# Substitutions in a minibinder against a Cytophagia thioredoxin family protein

The starting design was a 70-residue minibinder that laid its first two helices, and the loop joining them, against a thioredoxin family protein from Cytophagia. All structures and outcomes here were computed, and none was measured experimentally.

Target sequence, possibly a single domain: MKWLLTISLIVLTAQLSCAQVKNWRFDQLDSLQKVEARDVMVFLTADWCKYCKTMERKVFSDQSVGEKINDDYWFIQFNGESQEIITFRGEEYNFRPTGLDTGVHELAETIASVDGEVSYPTLVVIQPSGDITFQHGGFLNKKSMVMILDQLALAAKY

Starting binder: DKELKKLKTKIFKFFLARFSNNIDILEEWYKLAKKYVKGKISEDELIEKALKIIEKYKPEKVEEFKEVQK

A model of the two together, with the target as the first chain:
């Protein structure tokens, strides 16, 4: 089938030319997991978070980091103050107000609470089973991100 | 071989699960784990040196680590 070969070529060339991490959405996960079961990597951010913006510019835009993430994960940058209704693993999550202009998304509380608090940035890795295998609160530079990605790969292999 | 792979997986997962929020521990573990993967140190040496890292940074986790090795 000419169309199947064309689709395969487009997917292959997109992977070869990808210099940055591909950002997926939670509403795509069910379909993605049917194509290939992968751990989900969630980069939890907030619009006011300067360290999050620095990580976006200096870590997740890096070609070597993007290649490592794109090969093994479904990556989602998630605004922890999002007011969208999100379905994840069959459950619906909503924004939870904590004050007049403040709040946190229930999904952020569920997957990214470290010592009972949600903070930004936070990096979370979630298996297809829903098990959380990694949670790190705080800024990660490129060197630390590469080290973490390598360790995650080793833990999955060994 | 299957038992050995299961043991190795427990050690690597232990460091990620218990120390994911401590970059200094993960960095020392990473250097050690790379030596093991390259065949430069034995499994016994890996376990011994991993224990020293835990004693240095989080001595309260030493007994938990010993249980993972069993």
């Amino acid at each position: 089938m000419k169309w199947l070969l064309t689709i395969s070529l487009i997917v292959l060339t997109a992977q070869l030319s990808c210099a940055q991490v591909k950002n997926w959405r939670f509403d795509q996960l069910d379909s993605l997991q049917k194509v290939e079961a992968r751990d989900v990597m969630v980069f939890l951010t907030a619009d006011w978070c300067k360290y999050c913006k620095t990580m976006e510019r200096k870590v997740f835009s890096d070609q070597s980091v993007g290649e490592k993430i794109n090969d093994d994960y479904w990556f989602i940058q998630f605004n922890g103050e999002s007011q969208e209704i999100i379905t994840f693993r069959g459950e619906e999550y909503n924004f939870r107000p904590t004050g007049l202009d403040t709040g946190v998304h229930e999904l952020a509380e569920t997957i990214a609470s470290v010592d009972g608090e949600v903070s930004y940035p936070t990096l979370v890795v979630i298996q297809p089973s829903g098990d959380i295998t990694f949670q790190h609160g705080g800024f990660l530079n490129k060197k630390s991100m590469v080290m973490i990605l390598d360790q995650l790969a080793l833990a999955a292999k060994y | 071989d299957k038992e050995l792979k299961k043991l190795k997986t427990k050690i690597f997962k232990f460091f990620l699960a218990r120390f994911s929020n401590n970059i200094d521990i993960l960095e020392e573990w990473y250097k050690l784990a790379k030596k093991y993967v390259k065949g430069k140190i034995s499994e016994d040496e890996l376990i011994e040196k991993a224990l020293k890292i835990i004693e240095k940074y989080k001595p309260e986790k030493v007994e938990e680590f010993k249980e993972v090795q069993k």

On the binder's first helix, Lys8, Thr9 and Phe12 gathered around target Tyr158, while Leu16 rested against target Phe134, Gln151 and Leu152. Binder loop residues Ser20 and Asn21 hydrogen-bonded to the target strand at Gln135 to Gly137. From the binder's second helix, Ile23, Leu26, Glu27 and Tyr30 met the target surface around Met147 and Gln151.

Substitutions below are always in the binder, and each design is compared with the running best, initially this starting sequence.

## p.Tyr30Phe

This design was inferior by the score. Binder Tyr30 had lain against target Met147, Asp150 and Gln151, hydrogen-bonding to Asp150. Phenylalanine kept the packing but lacked the hydroxyl needed for that bond. A polar tip may suit this partly polar patch, whether or not the bond itself was decisive.

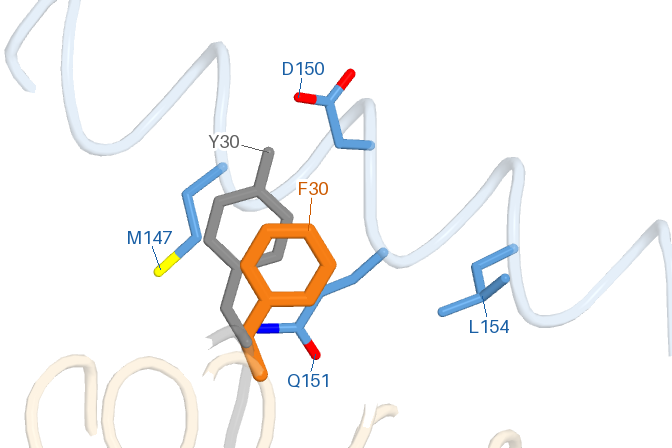
Close-up of p.Tyr30Phe near Met147, Asp150 and Gln151, with the old side chain gray, the new one orange and target residues blue. Throughout, dashed lines are the polar contacts of just the one model drawn; the discussion ignores those that don't recur across predictions.

## p.Lys5Tyr + p.Lys8Glu + p.Glu27Pro

The combination brought a large predicted loss, and the binder could not be placed reliably. Previously, Lys8 had leaned on target Tyr158, Lys5 had grazed it, and Glu27 had touched target Met147. Proline disrupts helical backbone hydrogen bonding, making it a plausible culprit, but its effect was not isolated.

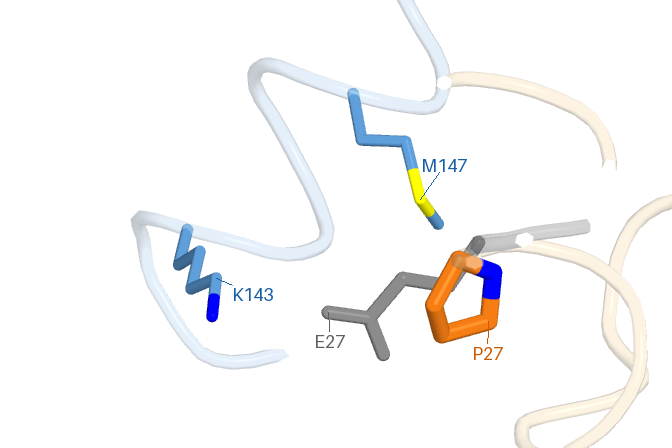
The p.Glu27Pro substitution, overlaid on the earlier pose, near target Lys143 and Met147.

## p.Lys8Val + p.Leu16Met + p.Asn21Tyr

This design was predicted to bind more weakly. Val8 left target Tyr158 and only brushed Leu154. Met16 retained target Phe134 but lost Gln151 and Leu152, and Tyr21 gave up the hydrogen bond to target Gly137. Binder Lys5 and Lys6 settled against Tyr158, while Thr9 lost its hydrogen bond there. Any of the substitutions could have contributed.

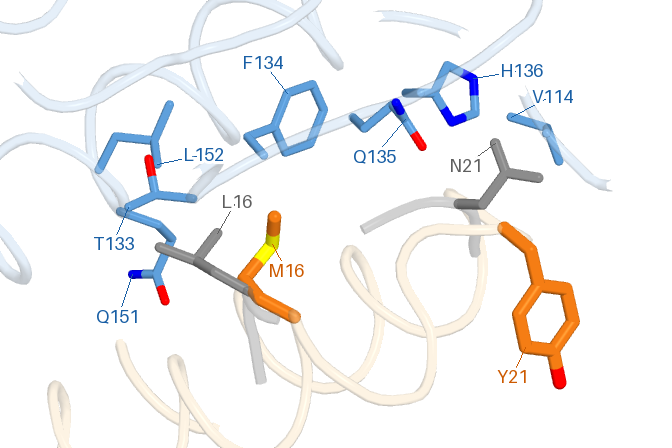
Close-up of p.Leu16Met and p.Asn21Tyr with target Phe134, His136, Gln151 and Leu152.

## p.Asn21Gln

The substitution gave a predicted gain and became the running best. Asn21 had hydrogen-bonded to the backbone of target Gly137. Glutamine kept that bond, added one to the Gln135 backbone, and nestled against Val114 and His136. Its extra methylene probably let the amide fit the strand better.

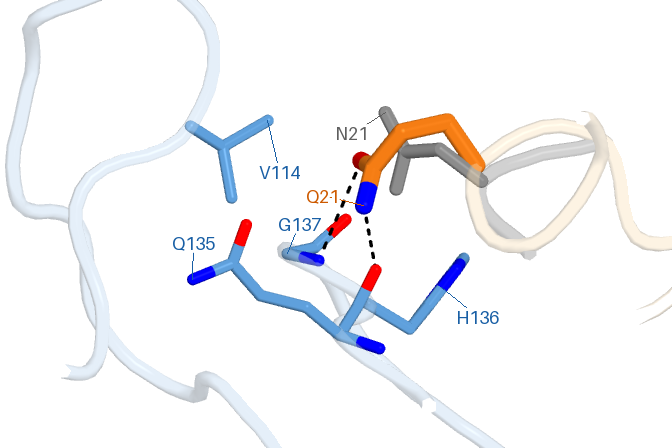
Close-up of p.Asn21Gln beside target Val114, Gln135, His136 and Gly137.

## p.Leu16Met + p.Ala17Gln + p.Leu26Phe

Together these were predicted to impair binding greatly, leaving no dependable model of the complex. Leu16 and Leu26 had both met target Gln151 and covered Phe134 and Met147 respectively, while Ala17 had skimmed Thr133. Reshaping both leucines may have spoiled the central packing, though the individual effects could not be separated.

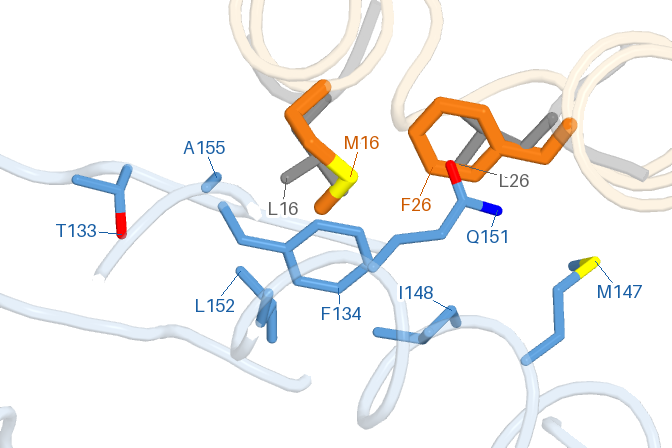
Close-up of p.Leu16Met and p.Leu26Phe around target Phe134, Met147 and Gln151.

## p.Leu26Thr

This design was far inferior by the score, and its binding position was uncertain. Leu26 had rested against target Met147, with its backbone hydrogen-bonded to Gln151. Threonine is shorter, more polar and less favorable in helices, so it may have weakened both the packing and the helix presenting that backbone.

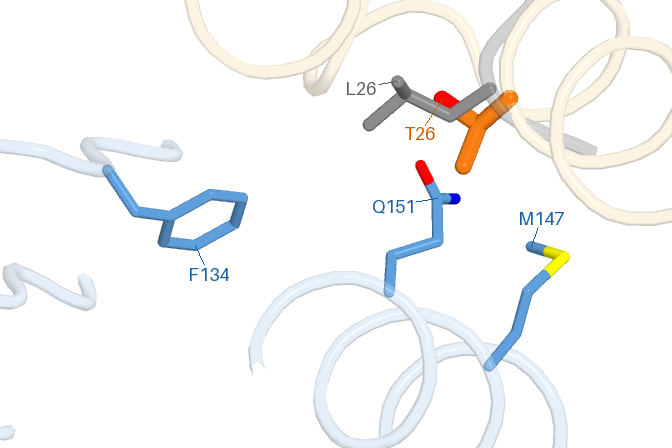
Close-up of p.Leu26Thr near target Phe134, Met147 and Gln151.

## p.Leu26Gln

The result was a predicted loss. Gln26 preserved leucine's contacts, reached target Ile148 and added a side-chain hydrogen bond to Gln151, so the contacts alone did not explain the outcome. Burying a polar amide among nonpolar residues may have cost more than the new bond returned.

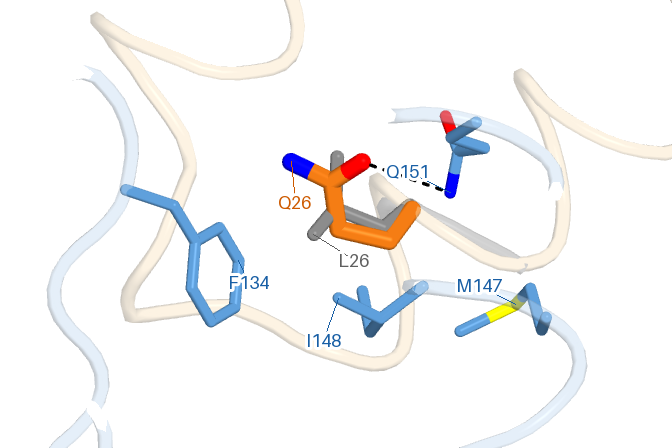
Close-up of p.Leu26Gln among target Met147, Ile148 and Gln151.

## p.Gln21Gly

This design was predicted to bind much more weakly. Removing the side chain erased the hydrogen bonds to target Gln135 and Gly137 and the packing against Val114, leaving only glancing contact with the strand. New contacts from binder Ile23 and Val37 apparently could not replace the amide's anchoring role.

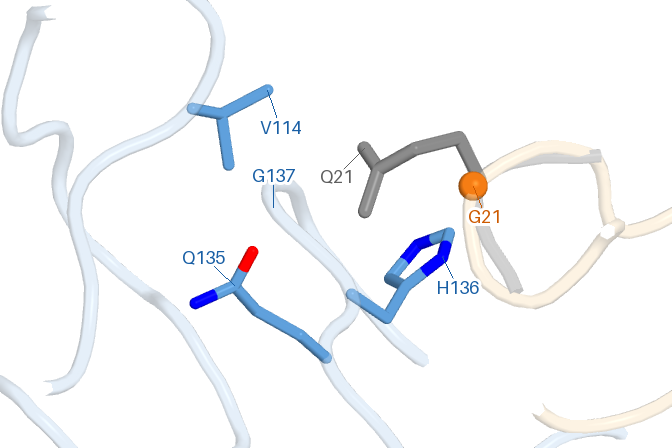
Close-up of p.Gln21Gly beside target Val114, Gln135, His136 and Gly137.

## p.Phe12Arg + p.Leu16Phe + p.Ala17Thr

A large predicted loss followed, with no trustworthy placement of the binder. Phe12 had covered target Leu154, Ala155 and Tyr158, next to the Leu16 site and Ala17's faint contact with Thr133. A charge on that hydrophobic surface or extra bulk at position 16 could each have been responsible.

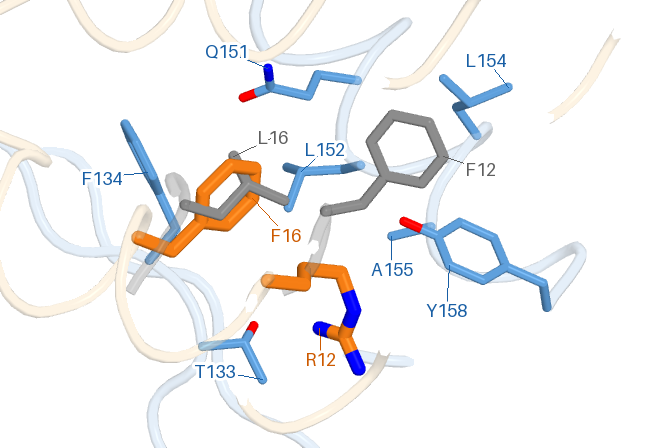
Close-up of p.Leu16Phe and p.Phe12Arg near target Phe134, Leu152, Leu154 and Tyr158.

## p.Ser20Gly

This substitution was predicted to improve binding and joined Gln21 in the running best. Ser20 had touched target Phe134 and hydrogen-bonded to the Gln135 backbone. Glycine kept only the bond from its own backbone to target His136, and binder Gln21 also lost its bond to Gln135. The thinner contacts did not explain the gain, but glycine may have eased a strained loop conformation.

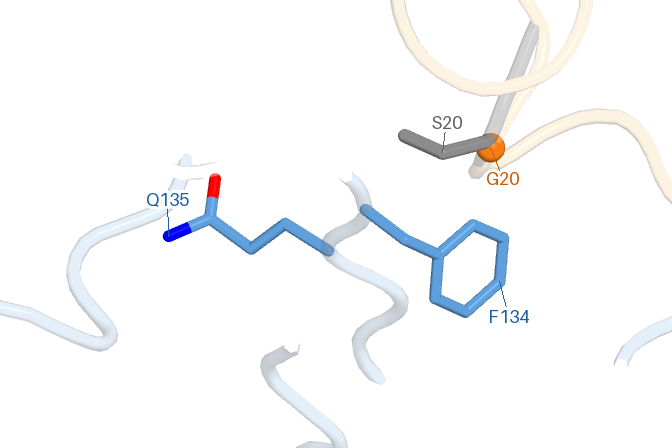
Close-up of p.Ser20Gly next to target Phe134 and Gln135.

## p.Leu16Phe

The design was far inferior by the score. Phe16 met the same target residues as leucine, namely Phe134, Gln151 and Leu152, and binder Val37 gained contact with target Tyr158. Nothing there accounted for the drop. The rigid ring may have fitted poorly in a space suited to leucine.

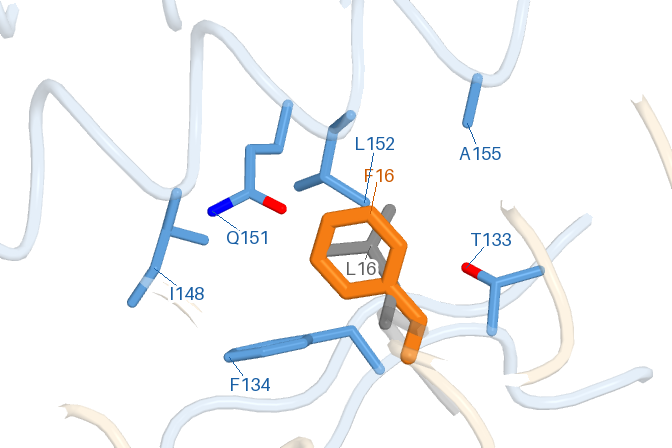
Close-up of p.Leu16Phe among target Phe134, Gln151 and Leu152.

## p.Lys5Leu + p.Lys8Leu + p.Phe12Leu

This design was predicted to bind more tightly, and all three substitutions were carried forward. Leu5 kept lysine's contact with target Tyr158, whereas Leu8 left that ring and just reached Leu154. Phe12 had covered target Ala155 and Tyr158, while Leu12 lay against Gln151, Leu154 and Ala155.

Binder Thr9 lost its hydrogen bond to Tyr158, and Glu27 and Tyr30 lost contact with target Met147. Leucines may suit the largely nonpolar end of this target helix, but no single one could be credited.

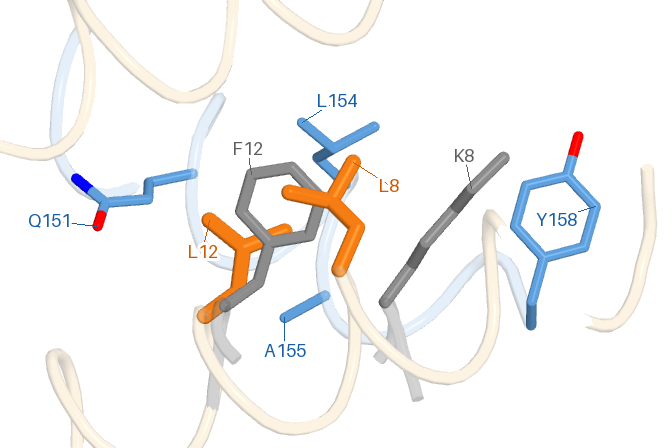
Close-up of p.Phe12Leu and p.Lys8Leu by target Gln151, Leu154, Ala155 and Tyr158.

## p.Tyr30Phe

In the updated binder, this substitution gave a predicted loss. Both rings lay against target Asp150 and Gln151, and this time tyrosine had no hydrogen bond to lose. That bond therefore could not explain both results. The hydroxyl may simply be more comfortable in these polar surroundings.

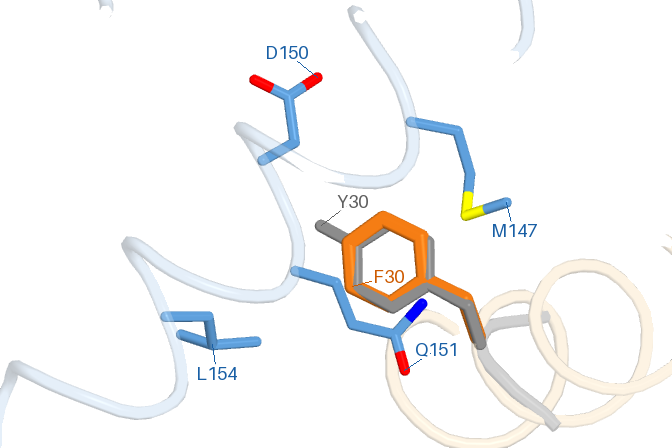
Close-up of p.Tyr30Phe near target Asp150 and Gln151.

## p.Leu16Tyr

Tyrosine was predicted to impair binding severely, and no reliable complex emerged. Leucine had fitted against target Phe134, Gln151 and Leu152. Taken with the phenylalanine result, this suggested too little room for an aromatic ring, with a buried hydroxyl possibly adding to the cost.

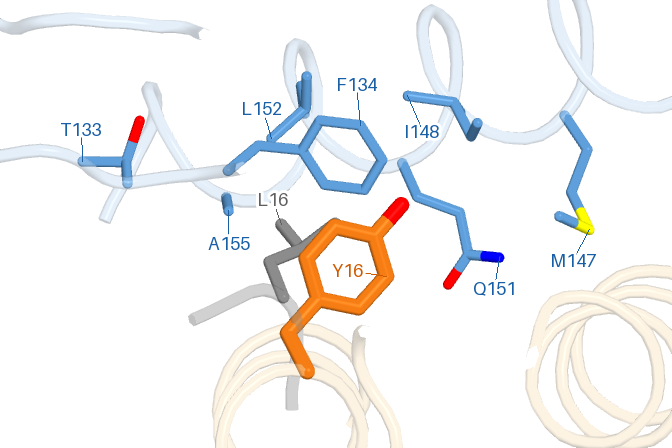
Close-up of p.Leu16Tyr around target Phe134, Gln151 and Leu152.

## p.Ile23His

This design was predicted to bind far more weakly, and the binder adopted a different pose. Ile23 had tucked against target His136, Leu140 and Ile148. Histidine instead hydrogen-bonded to Asn141 and Ser144 and touched Lys143. Its polar ring was probably a poor match for the mostly hydrophobic site that isoleucine had filled.

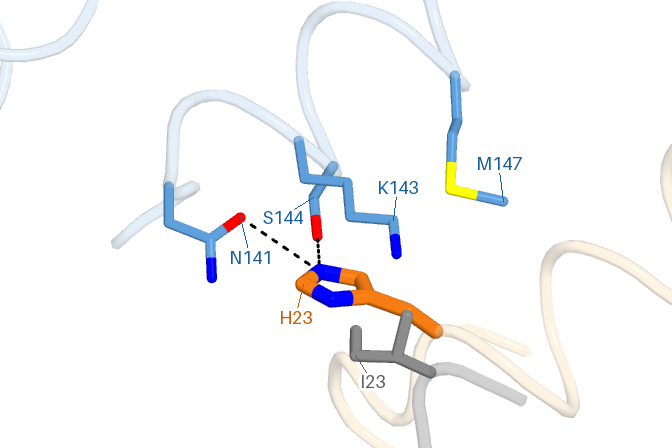
The p.Ile23His substitution, with the old binder overlaid on the new pose, near target Asn141, Lys143 and Ser144.

## p.Tyr30Glu

The outcome was a large predicted loss. Where tyrosine had covered target Asp150 and Gln151, glutamate made only marginal contact with Met147 and Gln151. Losing the ring's surface and placing a negative charge near Asp150 probably both hurt.

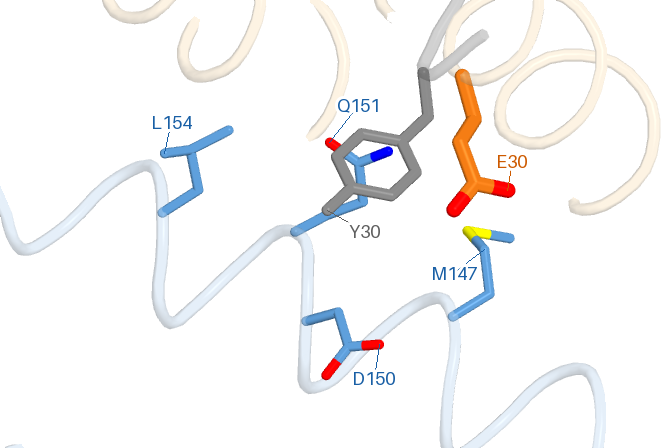
Close-up of p.Tyr30Glu near target Met147, Asp150 and Gln151.

## p.Thr9Ser + p.Lys10Arg + p.Ala17Leu

This design was superior by the score and became the running best. Thr9 had touched target Ala155 and Tyr158. Serine stayed against Tyr158 and hydrogen-bonded to the Ala155 backbone. Leu17 turned alanine's faint contact with target Thr133 into real packing, and binder Tyr30 regained Met147. Neither lysine nor arginine at position 10 made lasting contact. The new bond and packing were plausible contributors, but neither was tested alone.

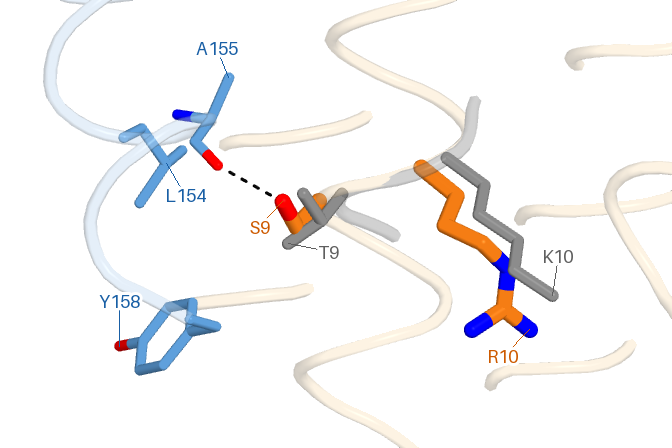
Close-up of p.Thr9Ser and p.Lys10Arg, with target Leu154, Ala155 and Tyr158.

## The overall best design

The best design carried p.Lys5Leu + p.Lys8Leu + p.Thr9Ser + p.Lys10Arg + p.Phe12Leu + p.Ala17Leu + p.Ser20Gly + p.Asn21Gln. It was far superior to the start by the score. Its confidently predicted interface also included binder Lys13 against target Ala155 and a salt bridge from binder Glu27 to target Lys143.

Final binder: DKELLKLLSRILKFFLLRFGQNIDILEEWYKLAKKYVKGKISEDELIEKALKIIEKYKPEKVEEFKEVQK

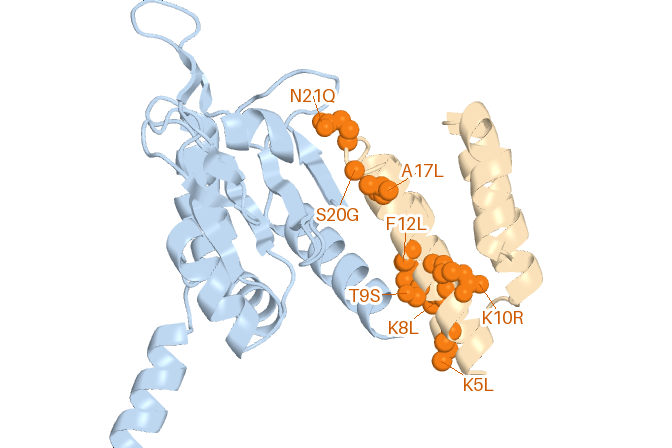
The whole final complex, with the target pale blue, the binder pale orange and side chains that differ from the start as orange spheres.

## What this target wants from a binder

The predictions favored an aliphatic center: binder Leu16 against target Phe134, Gln151 and Leu152, Ile23 against His136, Leu140 and Ile148, and Leu26 against Met147. In the binder loop, they favored glycine at position 20 and glutamine at 21, which offered an amide to the target strand's backbone. At binder position 30, tyrosine outperformed both alternatives beside target Asp150 and Gln151.

Along the binder's first helix, leucines at 5, 8, 12 and 17 and serine at 9 were favored, though only within combinations. The predictions argued against aromatic rings at 16, polar replacements at 23 and 26, removing the side chain at 21, and an acidic residue at 30.